We began with a 92-residue minibinder whose two helices lay against a mostly helical face of its target, a group 1 truncated hemoglobin.

Target sequence: MGTQPTSLYERLGGIYSIATVVDDFIDRIMVDDRLNANPRVDDAHHRVLPPGFKYLVTEMVGEASGGPQRYTGRTMEDSHRDLRITPNEWEAFMDDLNQTLDKFGVAERERSELVAIVRSTRDAIVVPVL

Starting design: MSEEFKKALERFFKDFEQGEKGFNKALSKAAELEEEIRRLAESGESPEELEEALKAFYQTGSRMALIAVLFHESSQQLLEEYEEALEEEEEQ

A model of the two together, with the target as the first chain:
């Protein structure tokens, strides 16, 4: 049944549907006290232009999910190196993501694939806790 | 017209349906918030409700800007694909 498997991009409904999810997600992380307690994160959140940040994340998810987009931002390592993101801050970030996915009722298959994409960036972002 | 361009065009407009809906929803929300903001500002009764309405209004602008940038970049990419298709026809 069915002629070809659909990409995650198509199952998510394309770039504007992805943008809806990213819009909510970035709003959560921008105001999350658990993240803003890190003064480097707080400073970055005050310097970023929110639609620009959302655009870059939307572009990244579009590409990673099989869409035609190409991510044009800095690598995850370069953009996060000076923020000194801890494992606890990573878990807060993931909690915000899960809250967004719950809000939009993202189905389990698509959720698992999205979470895997995001988790694949962890080693480039998080500094080890001693 | 090339089959590659026709596929790009079909994908562009399939995606655009959601973009159009999202932009129109954000614009409608902004109009509702304008009315609410005017009422709250005139009454002076609840600074907290006015602040929340102003924050929500700001967020509708952020949403519309995001959709506009995605449309701009997607339409530019579509134009580039058309121009490439024309060049390939001229070379053959």
């Amino acid at each position: 049944m069915g002629t070809q498997p659909t990409s995650l991009y198509e199952r998510l409904g394309g770039i504007y549907s992805i943008a809806t999810v990213v819009d909510d997600f970035i709003d959560r992380i921008m105001v999350d006290d658990r993240l803003n307690a890190n003064p480097r994160v707080d400073d970055a959140h005050h310097r970023v232009l929110p639609p620009g940040f959302k655009y870059l994340v939307t572009e990244m998810v579009g590409e990673a999910s099989g869409g035609p987009q190409r991510y044009t931002g800095r690598t995850m390592e370069d953009s996060h190196r000076d923020l000194r993101i801890t494992p606890n801050e990573w878990e807060a970030f993931m909690d915000d993501l899960n809250q967004t996915l719950d809000k939009f009722g993202v189905a389990e298959r698509e959720r698992s694939e999205l979470v895997a994409i995001v988790r694949s960036t962890r080693d480039a972002i998080v500094v080890p806790v001693l | 017209m090339s089959e590659e361009f026709k596929k790009a065009l079909e994908r562009f407009f399939k995606d655009f349906e959601q973009g159009e809906k999202g932009f129109n929803k954000a614009l409608s929300k902004a109009a509702e918030l304008e009315e609410e903001i005017r009422r709250l500002a005139e009454s002076g009764e609840s600074p907290e409700e006015l602040e929340e309405a102003l924050k929500a209004f700001y967020q509708t602008g952020s949403r519309m800007a995001l959709i506009a940038v995605l449309f701009h970049e997607s339409s530019q990419q579509l134009l580039e694909e058309y121009e490439e298709a024309l060049e390939e026809e001229e070379e053959q």

Every structure here was computed, and every binding outcome was inferred from those models, never measured.

The binder's second helix made most of the contacts. Its Leu66, Ile67, Val69 and Leu70 formed a nonpolar patch over target Tyr16 and Tyr55, while its Ser62 hydrogen-bonded to target Lys54. From the first helix, Arg11 and Asp15 reached target Pro68 and Tyr9, respectively. Each mutant was built on, and compared with, the best binder so far, which I'll call the template.

## Mutant 1

We changed Lys25 to Glu and Arg63 to Phe. Lys25 had no lasting target contact, while Arg63 hydrogen-bonded to target Ala19 and Thr20 and formed a salt bridge with Asp23.

The pair was predicted to strengthen binding and entered the template. Phe63 lay against target Thr20 and Asp23, so ring packing may have been worth more than the polar bonds it replaced.

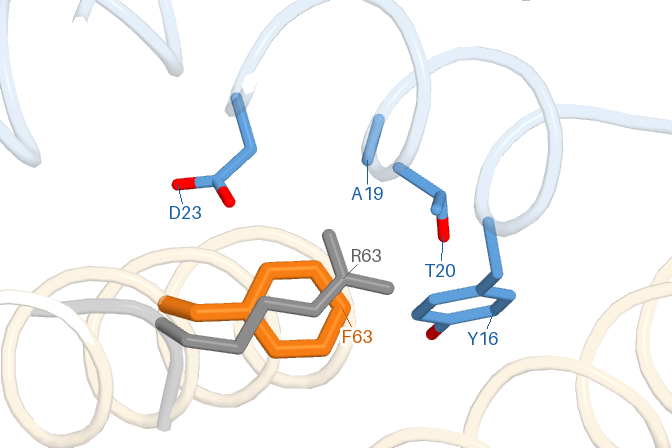
Arg63 to Phe near target Thr20 and Asp23, with the old side chain gray, the new one orange and target residues blue. In every panel, a dashed line is a polar contact in that particular model; the text follows the consensus of the predictions, so the two can differ.

## Mutant 2

Next came Ala65 to Val and Ile67 to Ala, at positions touching target Pro51 and Tyr16, respectively.

The modelled interaction got weaker. Val65 still met Pro51, but Ala67 hardly reached Tyr16. Lost packing, crowding by valine, or both could have been responsible.

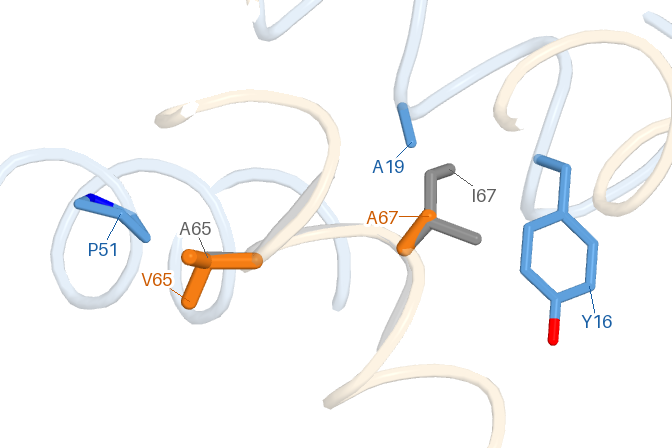
Ala65 to Val and Ile67 to Ala, with target Tyr16, Ala19 and Pro51.

## Mutant 3

This mutant combined Gly19 to Ser, Phe63 to Arg and Met64 to Leu. Gly19 grazed target Tyr16, Phe63 covered Thr20 and Asp23, and Met64 had no regular partner.

It was expected to be a far weaker binder, and could not be placed reliably on the target. Serine may have crowded Tyr16, but there were no dependable contacts to check.

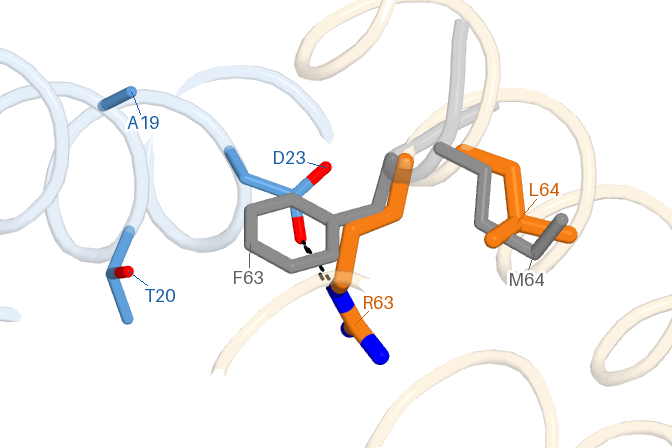
Phe63 to Arg and Met64 to Leu, with target Ala19, Thr20 and Asp23.

## Mutant 4

On the first helix, we changed Asp15 to Thr and Gln18 to Gly. Asp15 hydrogen-bonded to target Tyr9 and touched Ile15 and Tyr16, while Gln18 brushed target Gly13, Tyr16 and Ser17.

Together they were predicted to be harmful. Thr15 retained only Tyr16, which Gly18 scarcely reached. The missing bond to Tyr9 was a plausible cause.

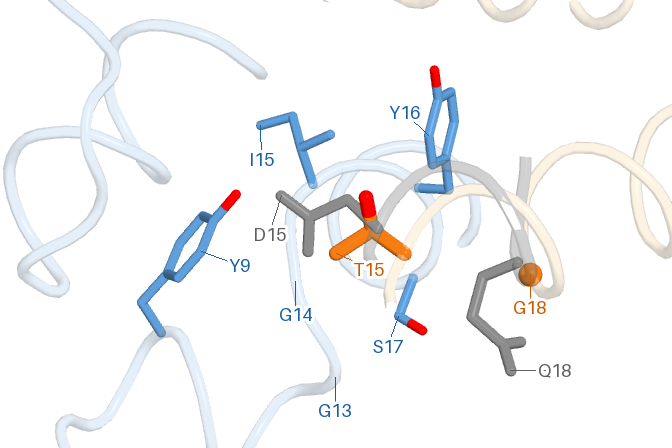
Asp15 to Thr and Gln18 to Gly, with target Tyr9, Tyr16 and Ser17.

## Mutant 5

Asp15 to Glu, made alone, altered that same partner of target Tyr9.

The modelled interaction got stronger, and Glu15 was carried forward. It preserved the hydrogen bond and the Tyr16 contact, and traded target Ile15 for packing against Tyr9 and Gly14. The extra methylene probably gave the carboxylate a more comfortable reach.

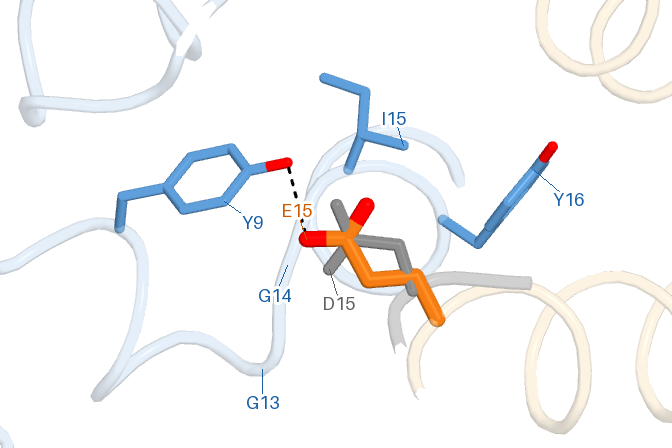
Asp15 to Glu, with target Tyr9, Gly14 and Tyr16.

## Mutant 6

Here two small residues grew: Gly19 to Lys, at the edge of target Tyr16, and Ala65 to Val, against target Pro51.

The result was a far poorer predicted binder, with no trustworthy placement. Either position may have lacked room for more bulk.

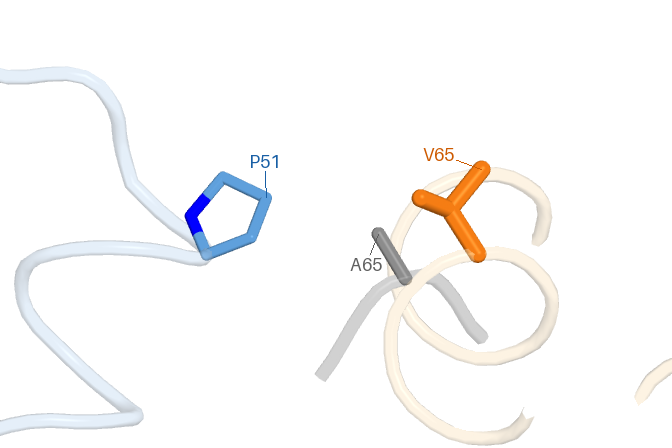
Ala65 to Val beside target Pro51, with the mutant laid onto the template's pose.

## Mutant 7

We paired Phe63 to Arg with Glu73 to Tyr. The old side chains rested on target Asp23 and Tyr55, respectively.

These mutations were predicted to weaken binding. Arg63 recovered its bonds to target Thr20 and Asp23, and Tyr73 stayed on Tyr55. Binder Gln18 gained a hydrogen bond to target Gly13, while binder Gln59 left target Asp27. This fitted a preference for phenylalanine at 63, though Tyr73 may have contributed.

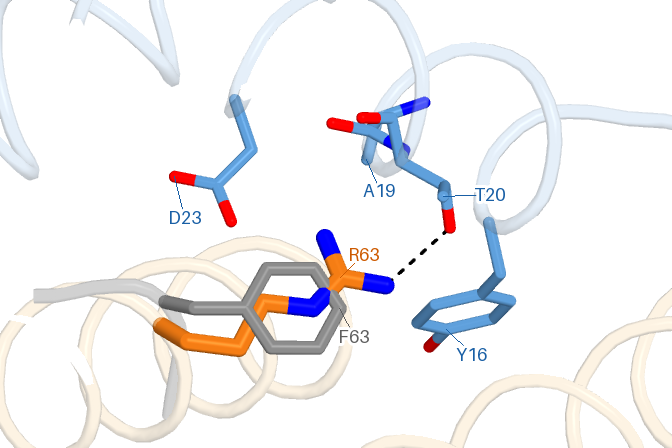
Phe63 to Arg, with target Thr20 and Asp23.

## Mutant 8

Met64 to Ile and Glu90 to Ala changed two second-helix residues without sustained target contacts.

They were predicted to be harmless but brought no gain, so the template stayed. Neither new side chain engaged the target, and an added hydrogen bond from binder Leu70's backbone to target Tyr16 made no evident difference.

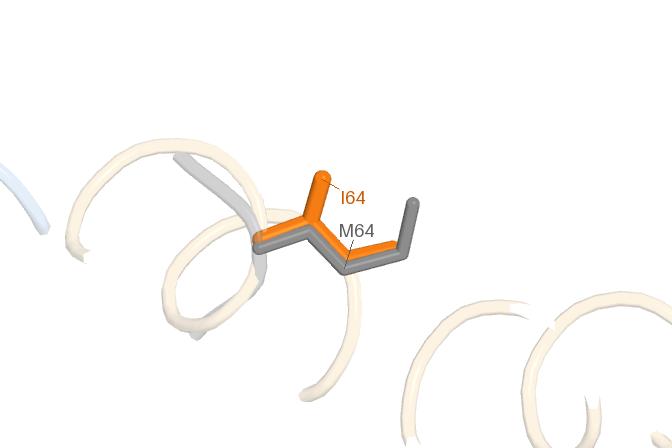
Met64 to Ile, with no target residue close enough to draw.

## Mutant 9

Three mutations came together: Gly19 to Tyr, Phe63 to Lys and Ile67 to Asn. Gly19 skimmed target Tyr16, Ile67 pressed against it, and Phe63 met target Asp23.

The modelled interaction got much weaker, and no convincing pose emerged. Crowding or lost nonpolar surface could have explained it. Like the earlier Gly19 replacements, this one came with a large loss and with other mutations that blurred the cause.

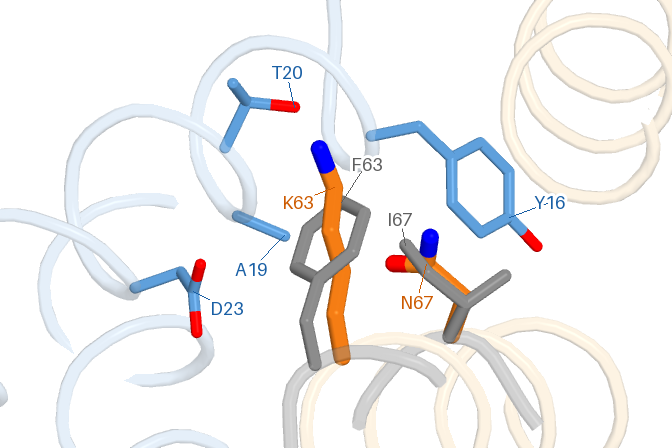
Phe63 to Lys and Ile67 to Asn, with target Tyr16 and Asp23.

## Mutant 10

We then made Phe16 to His, Gly22 to Lys and Gln77 to Leu. Binder Phe16 only brushed target Tyr16, and the other two had no consistent partners.

This set was predicted to be helpful and became the template. His16 remained marginal, but Lys22 lay along target Tyr16 and hydrogen-bonded to Thr20, while Leu77 reached target Pro68. Binder Glu73 gained a hydrogen bond to target Tyr55, though near the like-charged Glu59, and binder Glu15 lost target Gly14. The wider footprint probably helped, but no one mutation could be credited.

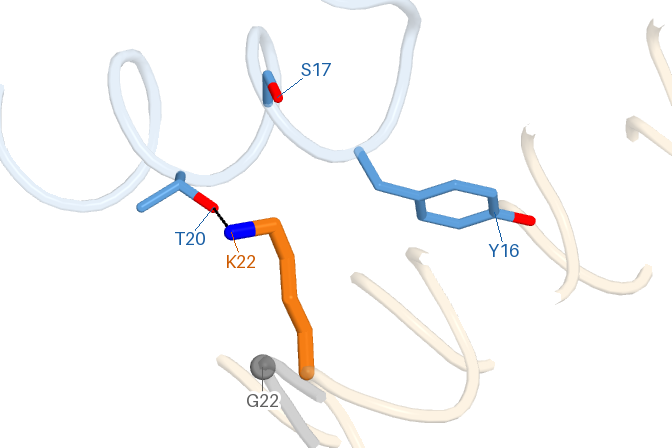
Gly22 to Lys, with target Tyr16, Ser17 and Thr20.

## Mutant 11

Glu15 to Lys reversed a charge beside target Tyr9 and Tyr16, and Ala65 to Val enlarged the residue on target Pro51.

Predicted binding weakened sharply, leaving the binder's position uncertain. Lysine cannot accept a hydrogen bond from Tyr9 as a carboxylate can, which was one likely problem, with Val65 another suspect.

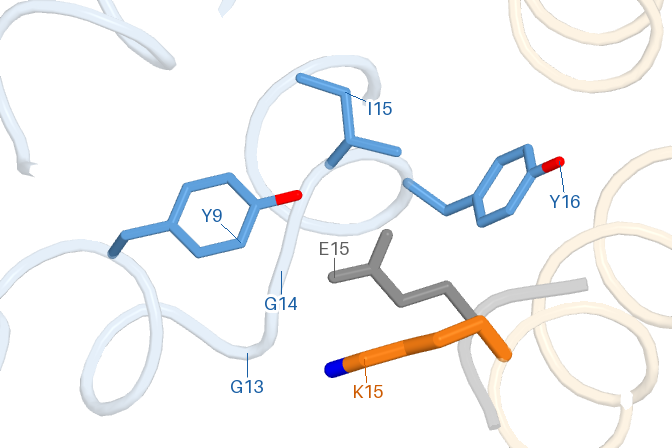
Glu15 to Lys, with target Tyr9 and Tyr16.

## Mutant 12

This time Ala65 to Val accompanied Leu66 to Asn. Ala65 touched target Pro51, and Leu66 nestled among target Ala19, Lys54 and Tyr55.

The mutant was expected to be a much weaker binder. Val65 kept Pro51, and Asn66 kept Lys54 and Tyr55 but lost Ala19. New contacts from binder Ser62 and Leu70 did not compensate. Burying a polar amide in place of leucine was probably costly, although valine's share was unknown.

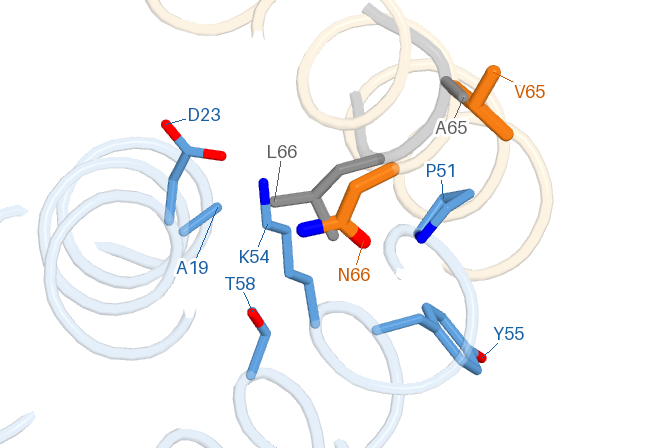
Leu66 to Asn and Ala65 to Val, with target Ala19, Pro51, Lys54 and Tyr55.

## Mutant 13

We changed Leu70 to Ile and Phe71 to His. Both leaned on target Tyr16, and Leu70 also met target Tyr55 and Thr58.

Predicted binding was essentially unchanged, and neither was kept. Ile70 exchanged target Thr58 for Ile15, His71 met Tyr16 through a backbone hydrogen bond, and binder Glu73 lost both its Tyr55 bond and its closeness to Glu59. Gains and losses may have cancelled.

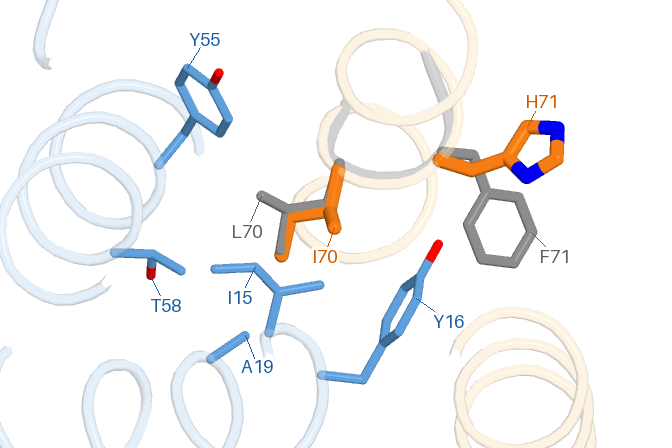
Leu70 to Ile and Phe71 to His, with target Ile15, Tyr16, Tyr55 and Thr58.

## Mutant 14

Lys22 to Leu replaced a side chain that touched target Tyr16 and hydrogen-bonded to Thr20.

The modelled interaction held about level, so lysine remained. Leu22 kept the Tyr16 packing without the hydrogen bond, suggesting that this bond was dispensable.

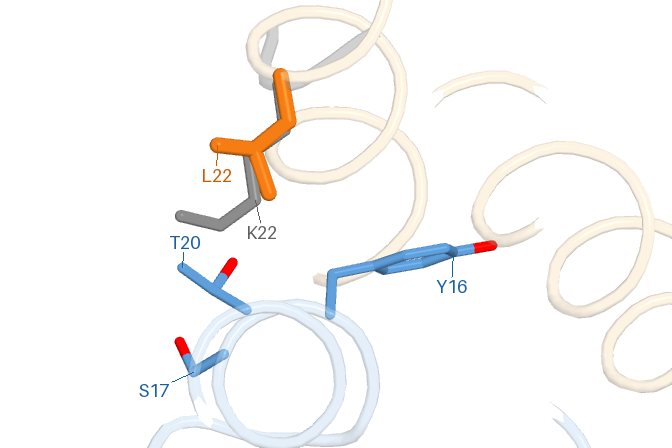
Lys22 to Leu, with target Tyr16, Ser17 and Thr20.

## Mutant 15

Val69 to Leu came with Leu79 to Met. Val69 sat on target Tyr55, while Leu79 had no persistent contact.

This was a better predicted binder, and both mutations joined the template. Leu69 spanned target Pro51 and Tyr55, while binder Leu70 and Leu77 picked up target Ile15 and Gln69, respectively. Since Met79 stayed uninvolved, leucine's longer reach was the likelier explanation, though it was not tested alone.

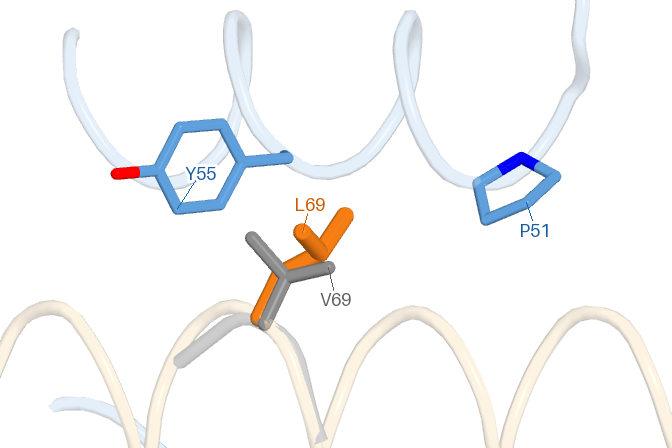
Val69 to Leu, with target Pro51 and Tyr55.

## Mutant 16

We made Leu54 to Arg and Tyr58 to Glu on the second helix. Leu54 had no stable target partner, and Tyr58 just grazed target Pro50.

The pair was predicted to strengthen binding and was kept. Neither new residue held a target contact. Binder Ser74 gained a hydrogen bond to target Tyr16 as the backbone of binder Phe71 lost one, but the contacts did not explain the improvement.

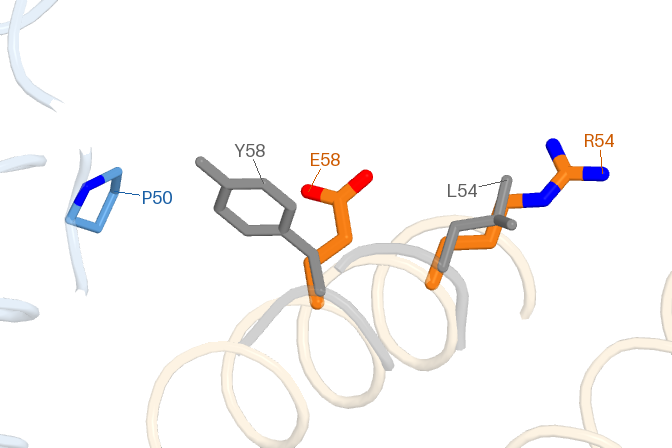
Tyr58 to Glu and Leu54 to Arg, with target Pro50.

## What the predictions favored

Mutant 16 was the best design overall, and a far better predicted binder than the start. It carried Glu15, His16, Lys22, Glu25, Arg54, Glu58, Phe63, Leu69, Leu77 and Met79.

Final design: MSEEFKKALERFFKEHEQGEKKFNEALSKAAELEEEIRRLAESGESPEELEEARKAFEQTGSFMALIALLFHESSQLLMEEYEEALEEEEEQ

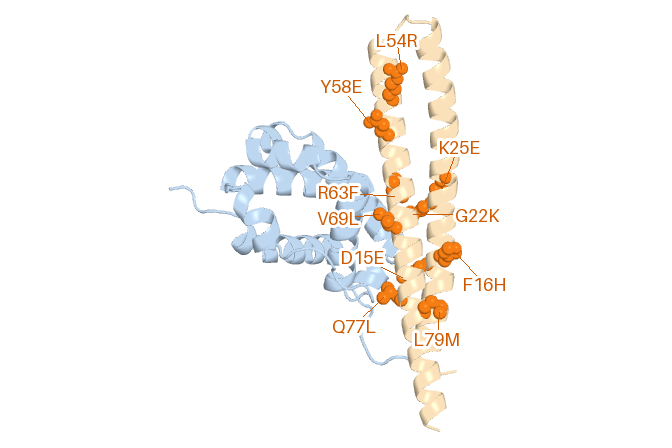
The final complex, with the target pale blue, the binder pale orange and side chains that differ from the start as orange spheres.

So what did this target want? The predictions favored nonpolar side chains at binder positions 66, 67, 69 and 70, covering target Tyr16, Ala19, Pro51 and Tyr55. Around that core, they favored a carboxylate at 15 for target Tyr9, with glutamate over aspartate the only gain isolated by a single mutation. The better designs also brought Phe63 against target Asp23, Leu69 across Pro51 and Tyr55, a long side chain at 22 over Tyr16, and Leu77 onto the target loop at Pro68.

The predictions went against mutants that shortened or reversed the charge of the side chain at 15, made 63 positive, made 66 or 67 polar, or trimmed 67. They also disfavored every mutant that enlarged Gly19 or Ala65. All those losses involved combined mutations, so keeping these two positions small was a reasonable precaution rather than a demonstrated requirement.